Mutations in an antibody Fv directed at an ArsR-type helix-turn-helix protein

An arginine on a target helix, met by a leucine and by tyrosines of the antibody's VL domain, marked the starting site. Other arginines nearby faced VH, making the surface strongly basic. The target was an HTH arsR-type domain-containing protein from Nitrososphaerota.

Target sequence: MEELSETVSAQDLLLKLIEREPGIRYRELLRSTGFANGVLTYHLSALERASVIRVDRQQARITRYYPVNVPESESQVLGYIRHEPIREIVSFVLSQDMCTFAEIVEHTGKAPSTISAHLKRLKDAGILSVRYGEYQLYSLANKELIADVLSKYRQTFADKVVDNYVEMLDEL

Starting Fv: VH: EVQLVESGGGLVQPGGSLRLSCAASGFTISDYEMHWVRQAPGKGLEWVAYIDEYDGSTSYADSVKGRFTISADTSKNTAYLQMNSLRAEDTAVYYCARDGGLDNTAGGMAYWGQGTLVTVSS VL: DIQMTQSPSSLSASVGDRVTITCRASQSVYSLLAWYQQKPGKAPKLLIYSASTLQSGVPSRFSGSGSGTDFTLTISSLQPEDFATYYCQQNYNYKYTFGQGTKVEIK

A model of the two together, with the target as the first chain:
């Protein structure tokens, strides 16, 4: 009874965490659940084989988890904007239609080298477009998609959350 | 081959400033967590700060918050620790370190530099 | 912040001995704990992460156990190269706190 309940509870917990935060990283699941590495990997693999979750392995060291009902176009964007500093840049560019590097640095208050790295990553991912001229102007490559994702998933954005997910098990 | 080389240590007076560099090779620093860890002479290890350039996250030990700033320059593949308002208790060997690389190895600092000595003395 | 307290602060042992070092966290860090070995004049070396997972290239005589607040590093049969200082470190709350260290000396 208890052993069977623990297995079902573990996969139910993981599915709840992934549904709560589409695009959650493996290490955040590890931190949220306290599972040993092999236990977590086993259950996530089982959920993937059952086609209950989708796993994004495109980046070499970062694995992200999505419910199967999140479209791939949205999950690509979510992987980037889940983090507040990147989300702040994207939201600012959305609100300004078009802006310079200097404007983004000023808005975020972050070091220029940090912003430059984020902009390069977002450009390489196809989220930002750059227009070259006297200075570089940044805009969103797909303004509608970004606006939709920010709106649809707004309540799921939490960075560096102190983890009370174990308390959720007590409520199941 | 993964290598981390610290530099910029030296003698500095209390209240002074110093910038440490950690030149990385064999990997791209924007793909990993980079840490600074210090060890005062004859003492244990003390974590100082980390940066994850992927998402721009930083965190600092309470003992250095507000005085130290961690940063990185991806064009030079180098992490930095700017140390301001230095105190005698900041005297230590400063190591930079990188995590093991995969999310499923979370929490381990698998790669370390040789360290650079910072001495804060009148 | 999460404090990490190691016991003992030092110990003396002979080659072949079983050595046990403990680490206690001031609050639960689940299994998010690492162990390091450091020899004089050298940088630390990662031995174990996630409480019990052996880092690649680390001899199987090293093992880690525990979860929550209480953790143990065990060296099943001490070798001459194992005389060093050992540190635990939590990585649960992004404040990567180390224990104060345990020095293992020749008896």
């Amino acid at each position: 009874m208890e052993e069977l309940s623990e297995t079902v509870s573990a996969q139910d917990l993981l599915l709840k965490l992934i549904e709560r935060e589409p695009g959650i990283r493996y290490r955040e699941l590890l931190r949220s659940t306290g599972f040993a590495n092999g236990v977590l990997t086993y259950h996530l693999s089982a959920l993937e084989r059952a086609s209950v979750i989708r796993v994004d392995r495109q980046q070499a060291r970062i694995t992200r988890y999505y419910p199967v009902n999140v479209p791939e176009s949205e999950s690509q964007v979510l992987g980037y904007i889940r983090h507040e500093p990147i989300r702040e840049i994207v939201s600012f560019v959305l609100s300004q239609d078009m802006c310079t590097f200097a404007e983004i640095v000023e808005h975020t208050g972050k070091a220029p080298s940090t912003i430059s790295a984020h902009l390069k990553r977002l450009k390489d991912a196809g989220i930002l477009s750059v227009r070259y001229g006297e200075y570089q102007l940044y805009s969103l490559a797909n303004k509608e998609l970004i606006a939709d994702v920010l709106s649809k998933y707004r309540q799921t954005f939490a960075d560096k959350v102190v983890d009370n997910y174990v308390e959720m098990l007590d409520e199941l | 081959e993964v290598q981390l080389v610290e530099s910029g240590g030296g003698l500095v007076q209390p209240g002074g400033s110093l910038r440490l560099s950690c030149a990385a090779s064999g990997f791209t620093i924007s793909d990993y967590e980079m840490h600074w860890v210090r060890q005062a002479p004859g003492k244990g290890l003390e974590w100082v700060a980390y940066i994850d350039e992927y998402d721009g996250s930083t965190s600092y030990a309470d003992s250095v918050k507000g005085r130290f700033t961690i940063s990185a320059d991806t064009s030079k593949n180098t992490a930095y620790l700017q140390m301001n308002s230095l105190r005698a208790e900041d005297t230590a060997v400063y190591y930079c370190a990188r995590d093991g690389g995969l999310d499923n190895t979370a929490g381990g600092m698998a790669y370390w530099g040789q360290g650079t000595l910072v001495t804060v003395s009148s | 912040d999460i404090q990490m307290t190691q016991s003992p602060s030092s110990l003396s042992a002979s080659v072949g001995d079983r050595v046990t070092i403990t680490c206690r966290a001031s609050q639960s860090v689940y299994s998010l704990l690492a162990w390091y070995q450091q020899k004089p004049g050298k940088a630390p070396k990662l031995l174990i992460y996630s409480a019990s997972t052996l880092q690649s290239g680390v001899p199987s005589r090293f093992s880690g156990s525990g979860s929550g607040t209480d953790f143990t590093l065990t060296i099943s049969s001490l070798q001459p190269e194992d005389f060093a200082t050992y540190y635990c470190q939590q990585n649960y709350n992004y404040k990567y706190t180390f224990g104060q260290g345990t020095k293992v000396e020749i008896k």

All structures, and all judgments of whether binding rose, fell or held, were computed rather than measured. Numbering is sequential along each chain, and residues without a VH or VL label belong to the target. Each variant was made from the best design so far, called the template.

(1) VL Leu32→Phe/VL Tyr92→Phe changed a CDR-L1 leucine resting on Leu30 and Arg31 and a CDR-L3 tyrosine grazing Arg31. Predicted affinity did not depart from that of the template, which was kept. The variant could not be placed reliably, so its contacts were unknown.

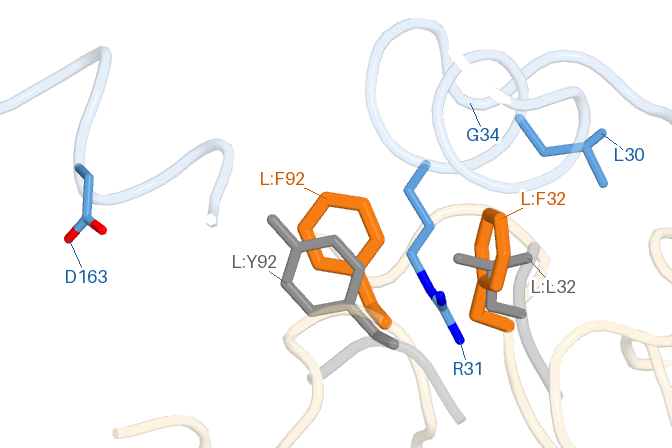
VL Leu32→Phe/VL Tyr92→Phe, with old side chains gray, new ones orange, and target Leu30, Arg31, Gly34 and Asp163 blue. Here and below, any dashes link polar atoms that lie close in one sampled model; a bond that most other predictions lack is treated as absent in the text.

(2) VH Ser57→Asp/VH Gly101→Tyr altered a CDR-H2 serine without a stable contact and a CDR-H3 glycine brushing Arg61. Given these mutations, the Fv was expected to bind no differently, and neither was retained. No dependable pose emerged to explain this.

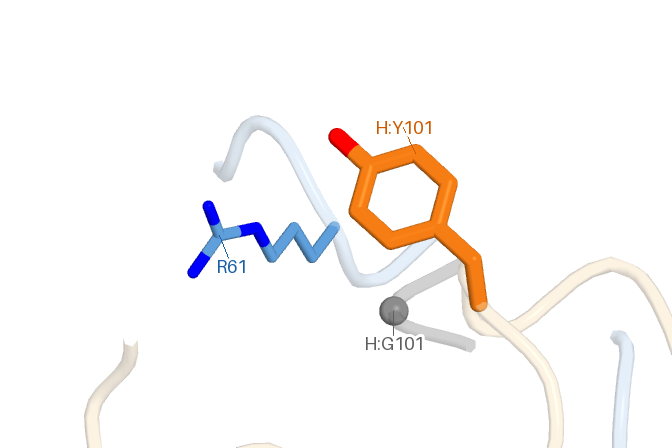
VH Gly101→Tyr beside target Arg61.

(3) VH Tyr32→Asp/VH Tyr50→Met/VL Tyr49→Ser replaced three tyrosines. The first, in CDR-H1, lay against Arg61; the second, in CDR-H2, had no lasting contact; the third, in the framework, skimmed Asn37. With these in place, the Fv matched the template in predicted binding and was set aside. VH Asp32 formed a salt bridge with Arg61, perhaps offsetting the lost packing, while the other new residues found no steady partner.

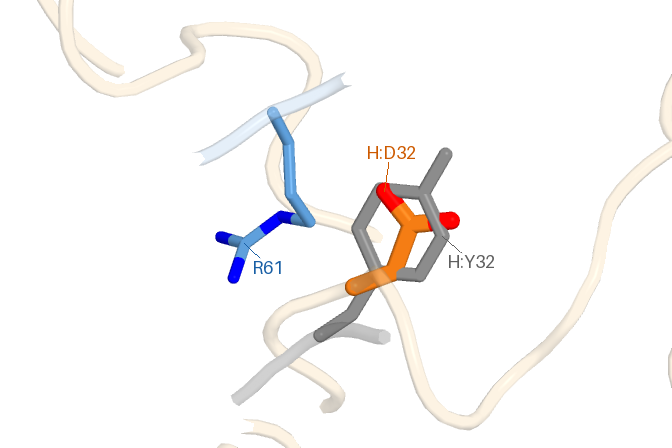
VH Tyr32→Asp beside target Arg61.

(4) VH Ser30→Tyr/VL Tyr92→Val changed CDR-H1 and CDR-L3 residues that only just reached Arg121 and Arg31, respectively. For modelled binding, the pair was inconsequential, and the template stood. VH Tyr30 settled against His83 and Arg121, while VL Val92 made no persistent contact. The added packing apparently brought little net benefit.

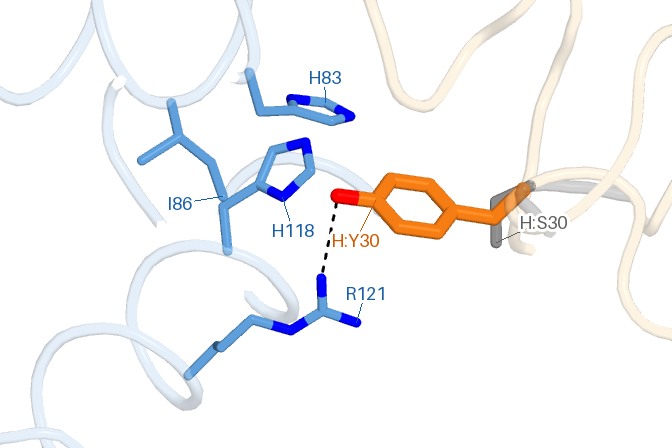
VH Ser30→Tyr near target His83, Ile86, His118 and Arg121, with the template laid onto the new pose.

(5) VH Glu53→His/VH Tyr54→Trp changed CDR-H2, where the glutamate grazed Thr114 and His118, and the tyrosine hydrogen-bonded to Gln59 and lay against Gln59, Ile62 and His83. With both included, the Fv was predicted to track the template closely, and it was not adopted. Its pose was too uncertain to interpret.

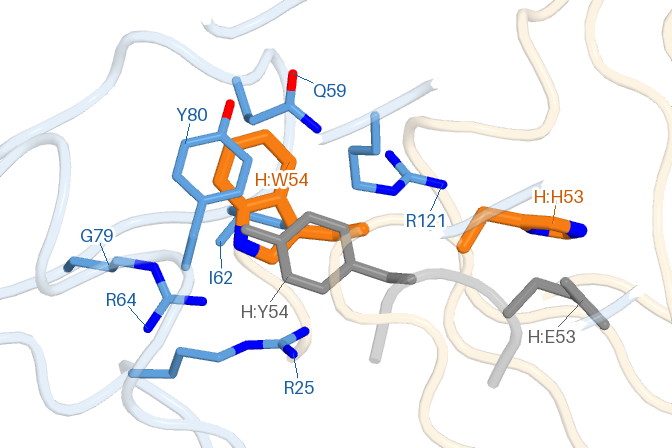
VH Glu53→His/VH Tyr54→Trp among target residues including Gln59, Ile62 and Arg121.

(6) VH Asp31→Glu/VL Ser31→Gln/VL Asn91→Gln lengthened three side chains. The CDR-H1 aspartate had a backbone hydrogen bond to Arg61, the CDR-L1 serine brushed Gly34, and the CDR-L3 asparagine brushed Arg31. Computed affinity was about the same, so the template remained. In a shifted pose, VH Glu31 leaned on Arg61 and VH Asp103 on Ile62. Neither glutamine engaged firmly, suggesting an exchange of minor contacts.

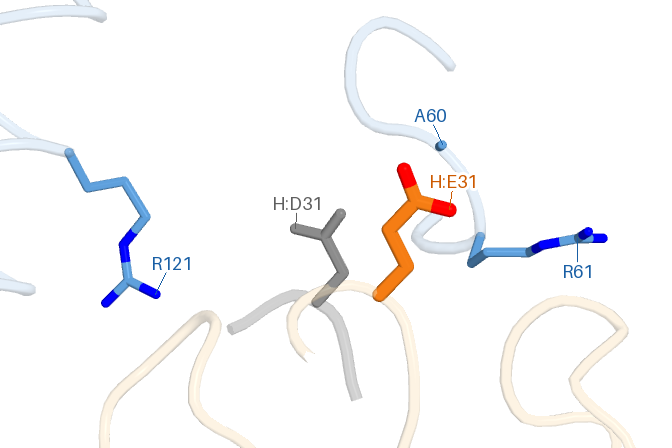
VH Asp31→Glu near target Ala60, Arg61 and Arg121.

(7) VH Leu102→Val/VL Tyr92→Phe/VL Tyr96→Arg replaced a CDR-H3 leucine resting on Arg61 and two CDR-L3 tyrosines, the first grazing Arg31 and the second hydrogen-bonded to it. Given this set, the Fv was predicted to bind worse and was dropped. No reliable pose was obtained. Exchanging a hydrogen bond to Arg31 for a like charge was a plausible cause, but was not tested alone.

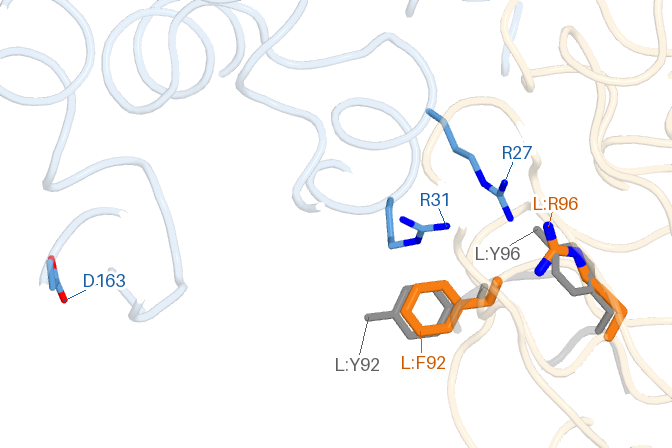
VL Tyr92→Phe/VL Tyr96→Arg near target Arg27, Arg31 and Asp163.

(8) VH Asn104→Glu/VL Tyr92→Arg changed a CDR-H3 asparagine lying against Tyr26 and the tyrosine at the edge of Arg31. With both in place, the Fv outperformed the template in predicted binding and replaced it. The pose shifted, and VL Arg92 made a backbone hydrogen bond to Arg31 and bonded to the backbone of Asp163. VH Glu104 only skimmed Tyr26, Leu30 and Asn37. Either the new bonds or the glutamate's attraction to the basic surface could have helped.

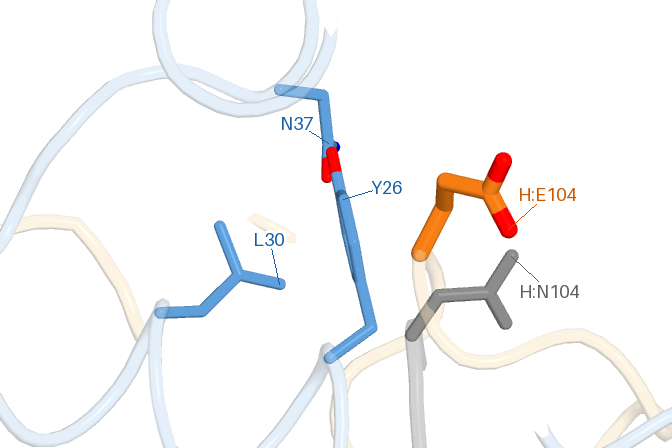
VH Asn104→Glu near target Tyr26, Leu30 and Asn37.

(9) VH Ser30→Glu/VL Leu32→Pro replaced a serine now lacking steady contact and the leucine resting on Arg31. For predicted binding, the pair was very harmful, and it was discarded. The complex could not be modelled with confidence. Proline may have distorted CDR-L1 and removed its packing, although the glutamate could also have contributed.

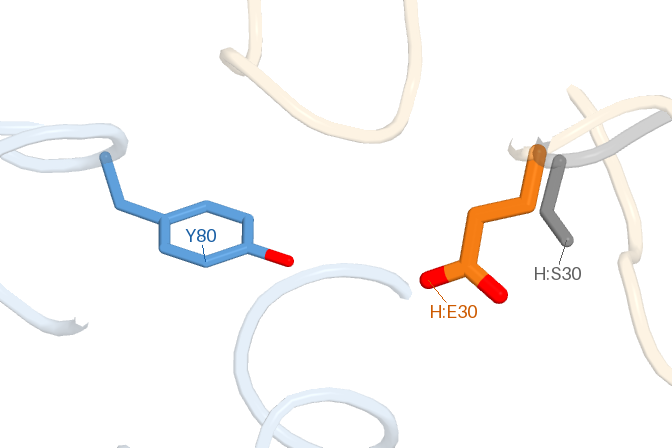
VH Ser30→Glu near target Tyr80, with the variant laid onto the template's pose.

(10) VH Asp103→Glu/VL Asn91→Tyr changed a CDR-H3 aspartate that paired with Arg25 and lay against Tyr26 and Arg27, and an asparagine with a backbone hydrogen bond to Arg31. With both included, the Fv was expected to outbind the template and took its place. VH Glu103 kept the salt bridge, bonded to the backbones of Tyr26 and Arg27, and rested on Tyr26 and Ile62. VL Tyr91 preserved the backbone bond. As the pose moved, VH Tyr50 and VL Tyr94 gained hydrogen bonds to Arg27, while VH Glu33 lost its packing there. The longer acid's reach was a likely but unisolated contributor.

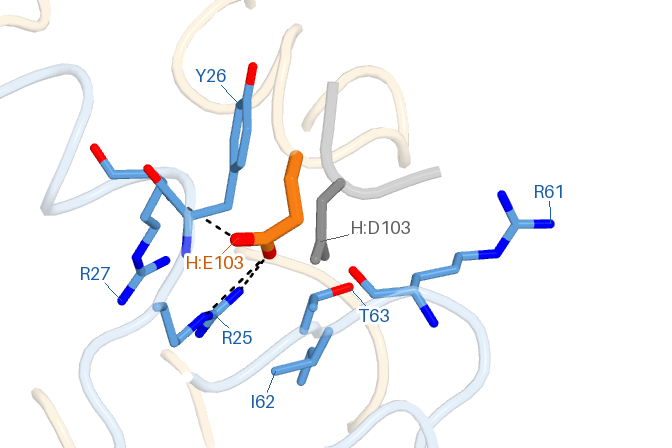
VH Asp103→Glu among target residues including Arg25, Tyr26, Arg27 and Ile62.

(11) VH Ala106→Pro/VL Leu32→Phe altered a CDR-H3 alanine grazing Arg31 and the leucine against Leu30 and Arg31. Predicted affinity declined, and the template was kept. Both new residues packed against Arg31, but the pose shifted. VH Glu103 lost its Arg25 salt bridge and Tyr26 packing, and VH Tyr32 left Arg61, although VH Glu104 picked up Arg25. Because the phenylalanine had been tolerated in variant 1, reshaping of CDR-H3 by proline seemed the likelier cause.

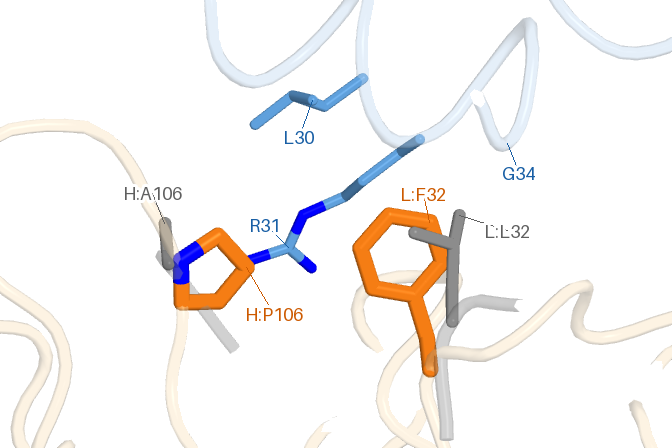
VH Ala106→Pro/VL Leu32→Phe near target Leu30, Arg31 and Gly34.

(12) VH Glu53→Met/VL Tyr91→His replaced residues with backbone hydrogen bonds to His83 and Arg31, respectively. Given this pair, the Fv was expected to bind far worse and was not kept. In an altered pose, VH Met53 made a backbone bond to Arg121, and VL His91 retained that to Arg31. VH Asp55 lost its salt bridges to Arg25 and Arg27, and VH Tyr50 its bond to Arg27. These indirect losses may have mattered more than the missing charge, whose removal was tolerated in variant 5.

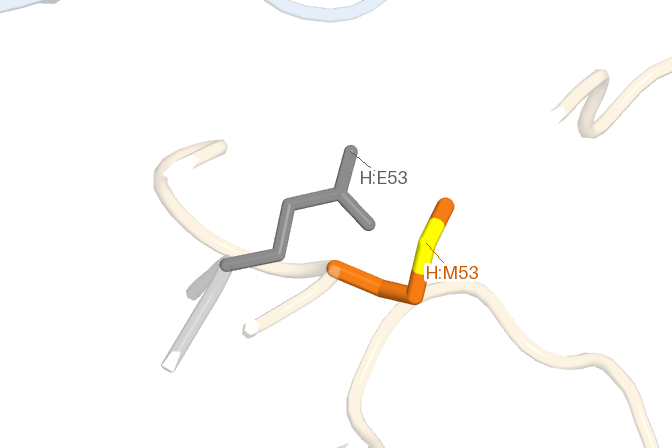
VH Glu53→Met, with no target residue close enough to be drawn.

(13) VH Asp55→Thr/VH Ser57→Asp/VH Leu102→Asp replaced a CDR-H2 aspartate salt-bridged to Arg25, Arg27 and Arg64, a serine brushing Lys160 and a leucine brushing Arg61. With these in place, the Fv far outperformed the template in predicted binding and succeeded it. VH Thr55 and VH Asp57 settled against His83, the latter with a hydrogen bond, while VH Asp102 had no stable partner. The pose shifted, pairing VH Asp52 with Arg61 and VH Glu53 with Arg121, at the cost of contacts including a salt bridge between VH Glu33 and Arg31. The gain probably reflected a joint reseating of CDR-H2, since VH Asp57 had brought no evident benefit in variant 2.

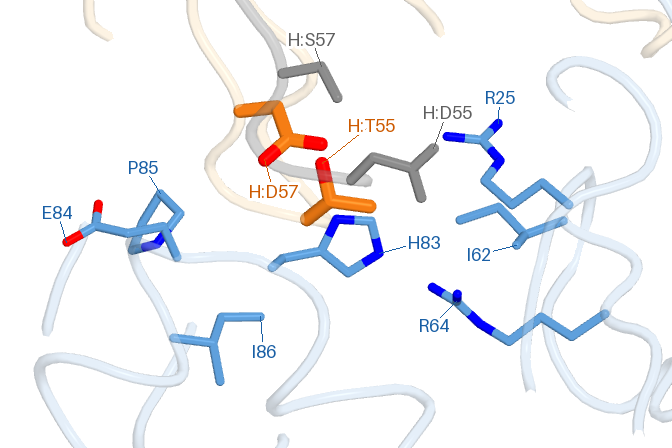
VH Asp55→Thr/VH Ser57→Asp among target residues including Arg25, Arg64 and His83.

(14) VH Ala106→Glu/VL Arg92→Tyr changed two residues that now only grazed Arg31. For computed binding, the pair was strongly detrimental, and the template stayed. VH Glu106 formed a salt bridge with Arg27 and VL Tyr92 lay against Arg31, while framework VH Asp73 left Ser113. These contacts did not explain so large a decline.

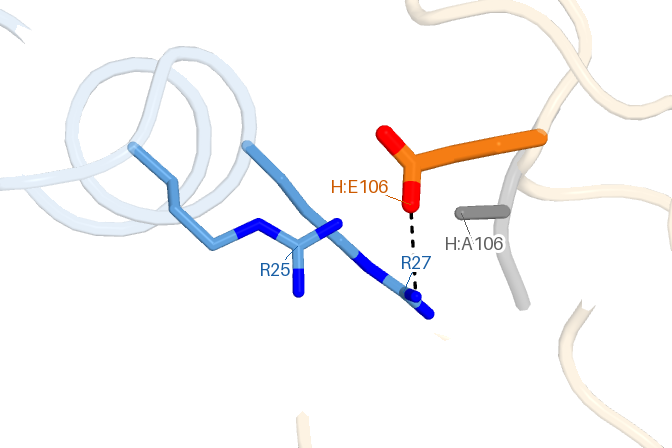
VH Ala106→Glu near target Arg25 and Arg27.

(15) VL Arg92→Phe/VL Tyr96→Lys replaced the arginine skimming Arg31 and the tyrosine hydrogen-bonded to it. With both included, the Fv was predicted to fall far short of the template and was rejected. VL Phe92 rested on Arg31, but VL Lys96 made no lasting contact and VL Tyr91 lost its bond to Arg31. VH Glu103 also lost a bond to Thr63, although VH Asp102 gained salt bridges to Arg25 and Arg27. As in variant 7, a cation at VL 96 may have been repelled, but losing VL Arg92, as in variant 14, could also have been responsible.

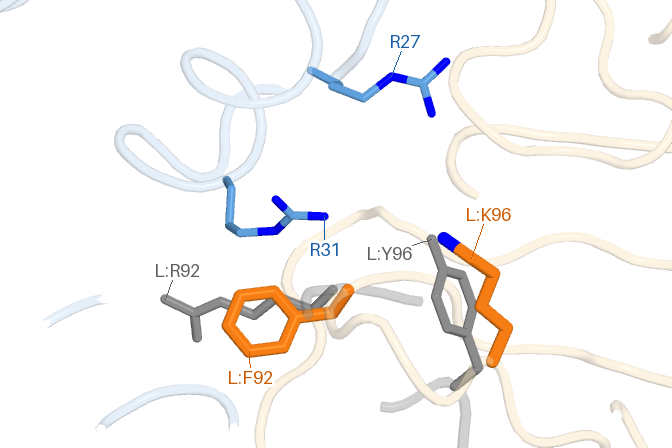
VL Arg92→Phe/VL Tyr96→Lys near target Arg27 and Arg31.

Variant 13 was the best design overall, with a confidently modelled interface and far better predicted binding than the start. It carried VH Asp55→Thr/VH Ser57→Asp/VH Leu102→Asp/VH Asp103→Glu/VH Asn104→Glu/VL Asn91→Tyr/VL Tyr92→Arg.

Final Fv: VH: EVQLVESGGGLVQPGGSLRLSCAASGFTISDYEMHWVRQAPGKGLEWVAYIDEYTGDTSYADSVKGRFTISADTSKNTAYLQMNSLRAEDTAVYYCARDGGDEETAGGMAYWGQGTLVTVSS VL: DIQMTQSPSSLSASVGDRVTITCRASQSVYSLLAWYQQKPGKAPKLLIYSASTLQSGVPSRFSGSGSGTDFTLTISSLQPEDFATYYCQQYRNYKYTFGQGTKVEIK

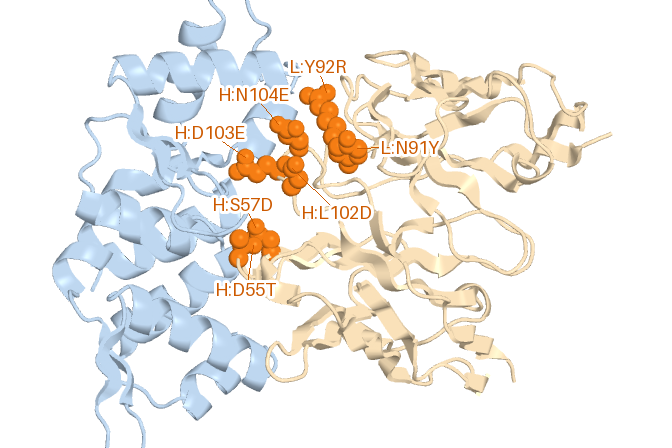
The final complex, with the target pale blue, the Fv pale orange and side chains that differ from the start as orange spheres.

The predictions favored an acidic VH against this basic site: VH Glu33 at Arg27, VH Asp52 at Arg25 and Arg61, and VH Glu53 at Arg121. They also favored small polar or acidic residues at VH 55 and 57 against His83, an aromatic at VH 54 against Gln59 and Ile62, and glutamates at VH 103 and 104 along Tyr26. In VL, the preferred design surrounded Arg31 with a hydrophobic residue at position 32 and tyrosines at 91, 94 and 96, and kept arginine at 92 despite its light contact. The predictions disfavored variants with a cation at VL 96, proline at VL 32 or VH 106, an aromatic replacing VL Arg92, or VH Met53 combined with VL His91. An extra salt bridge was no assurance of better predicted binding, as the VH Glu106 variant showed. Because every variant combined mutations, these preferences applied to combinations and remained inferences for any single position.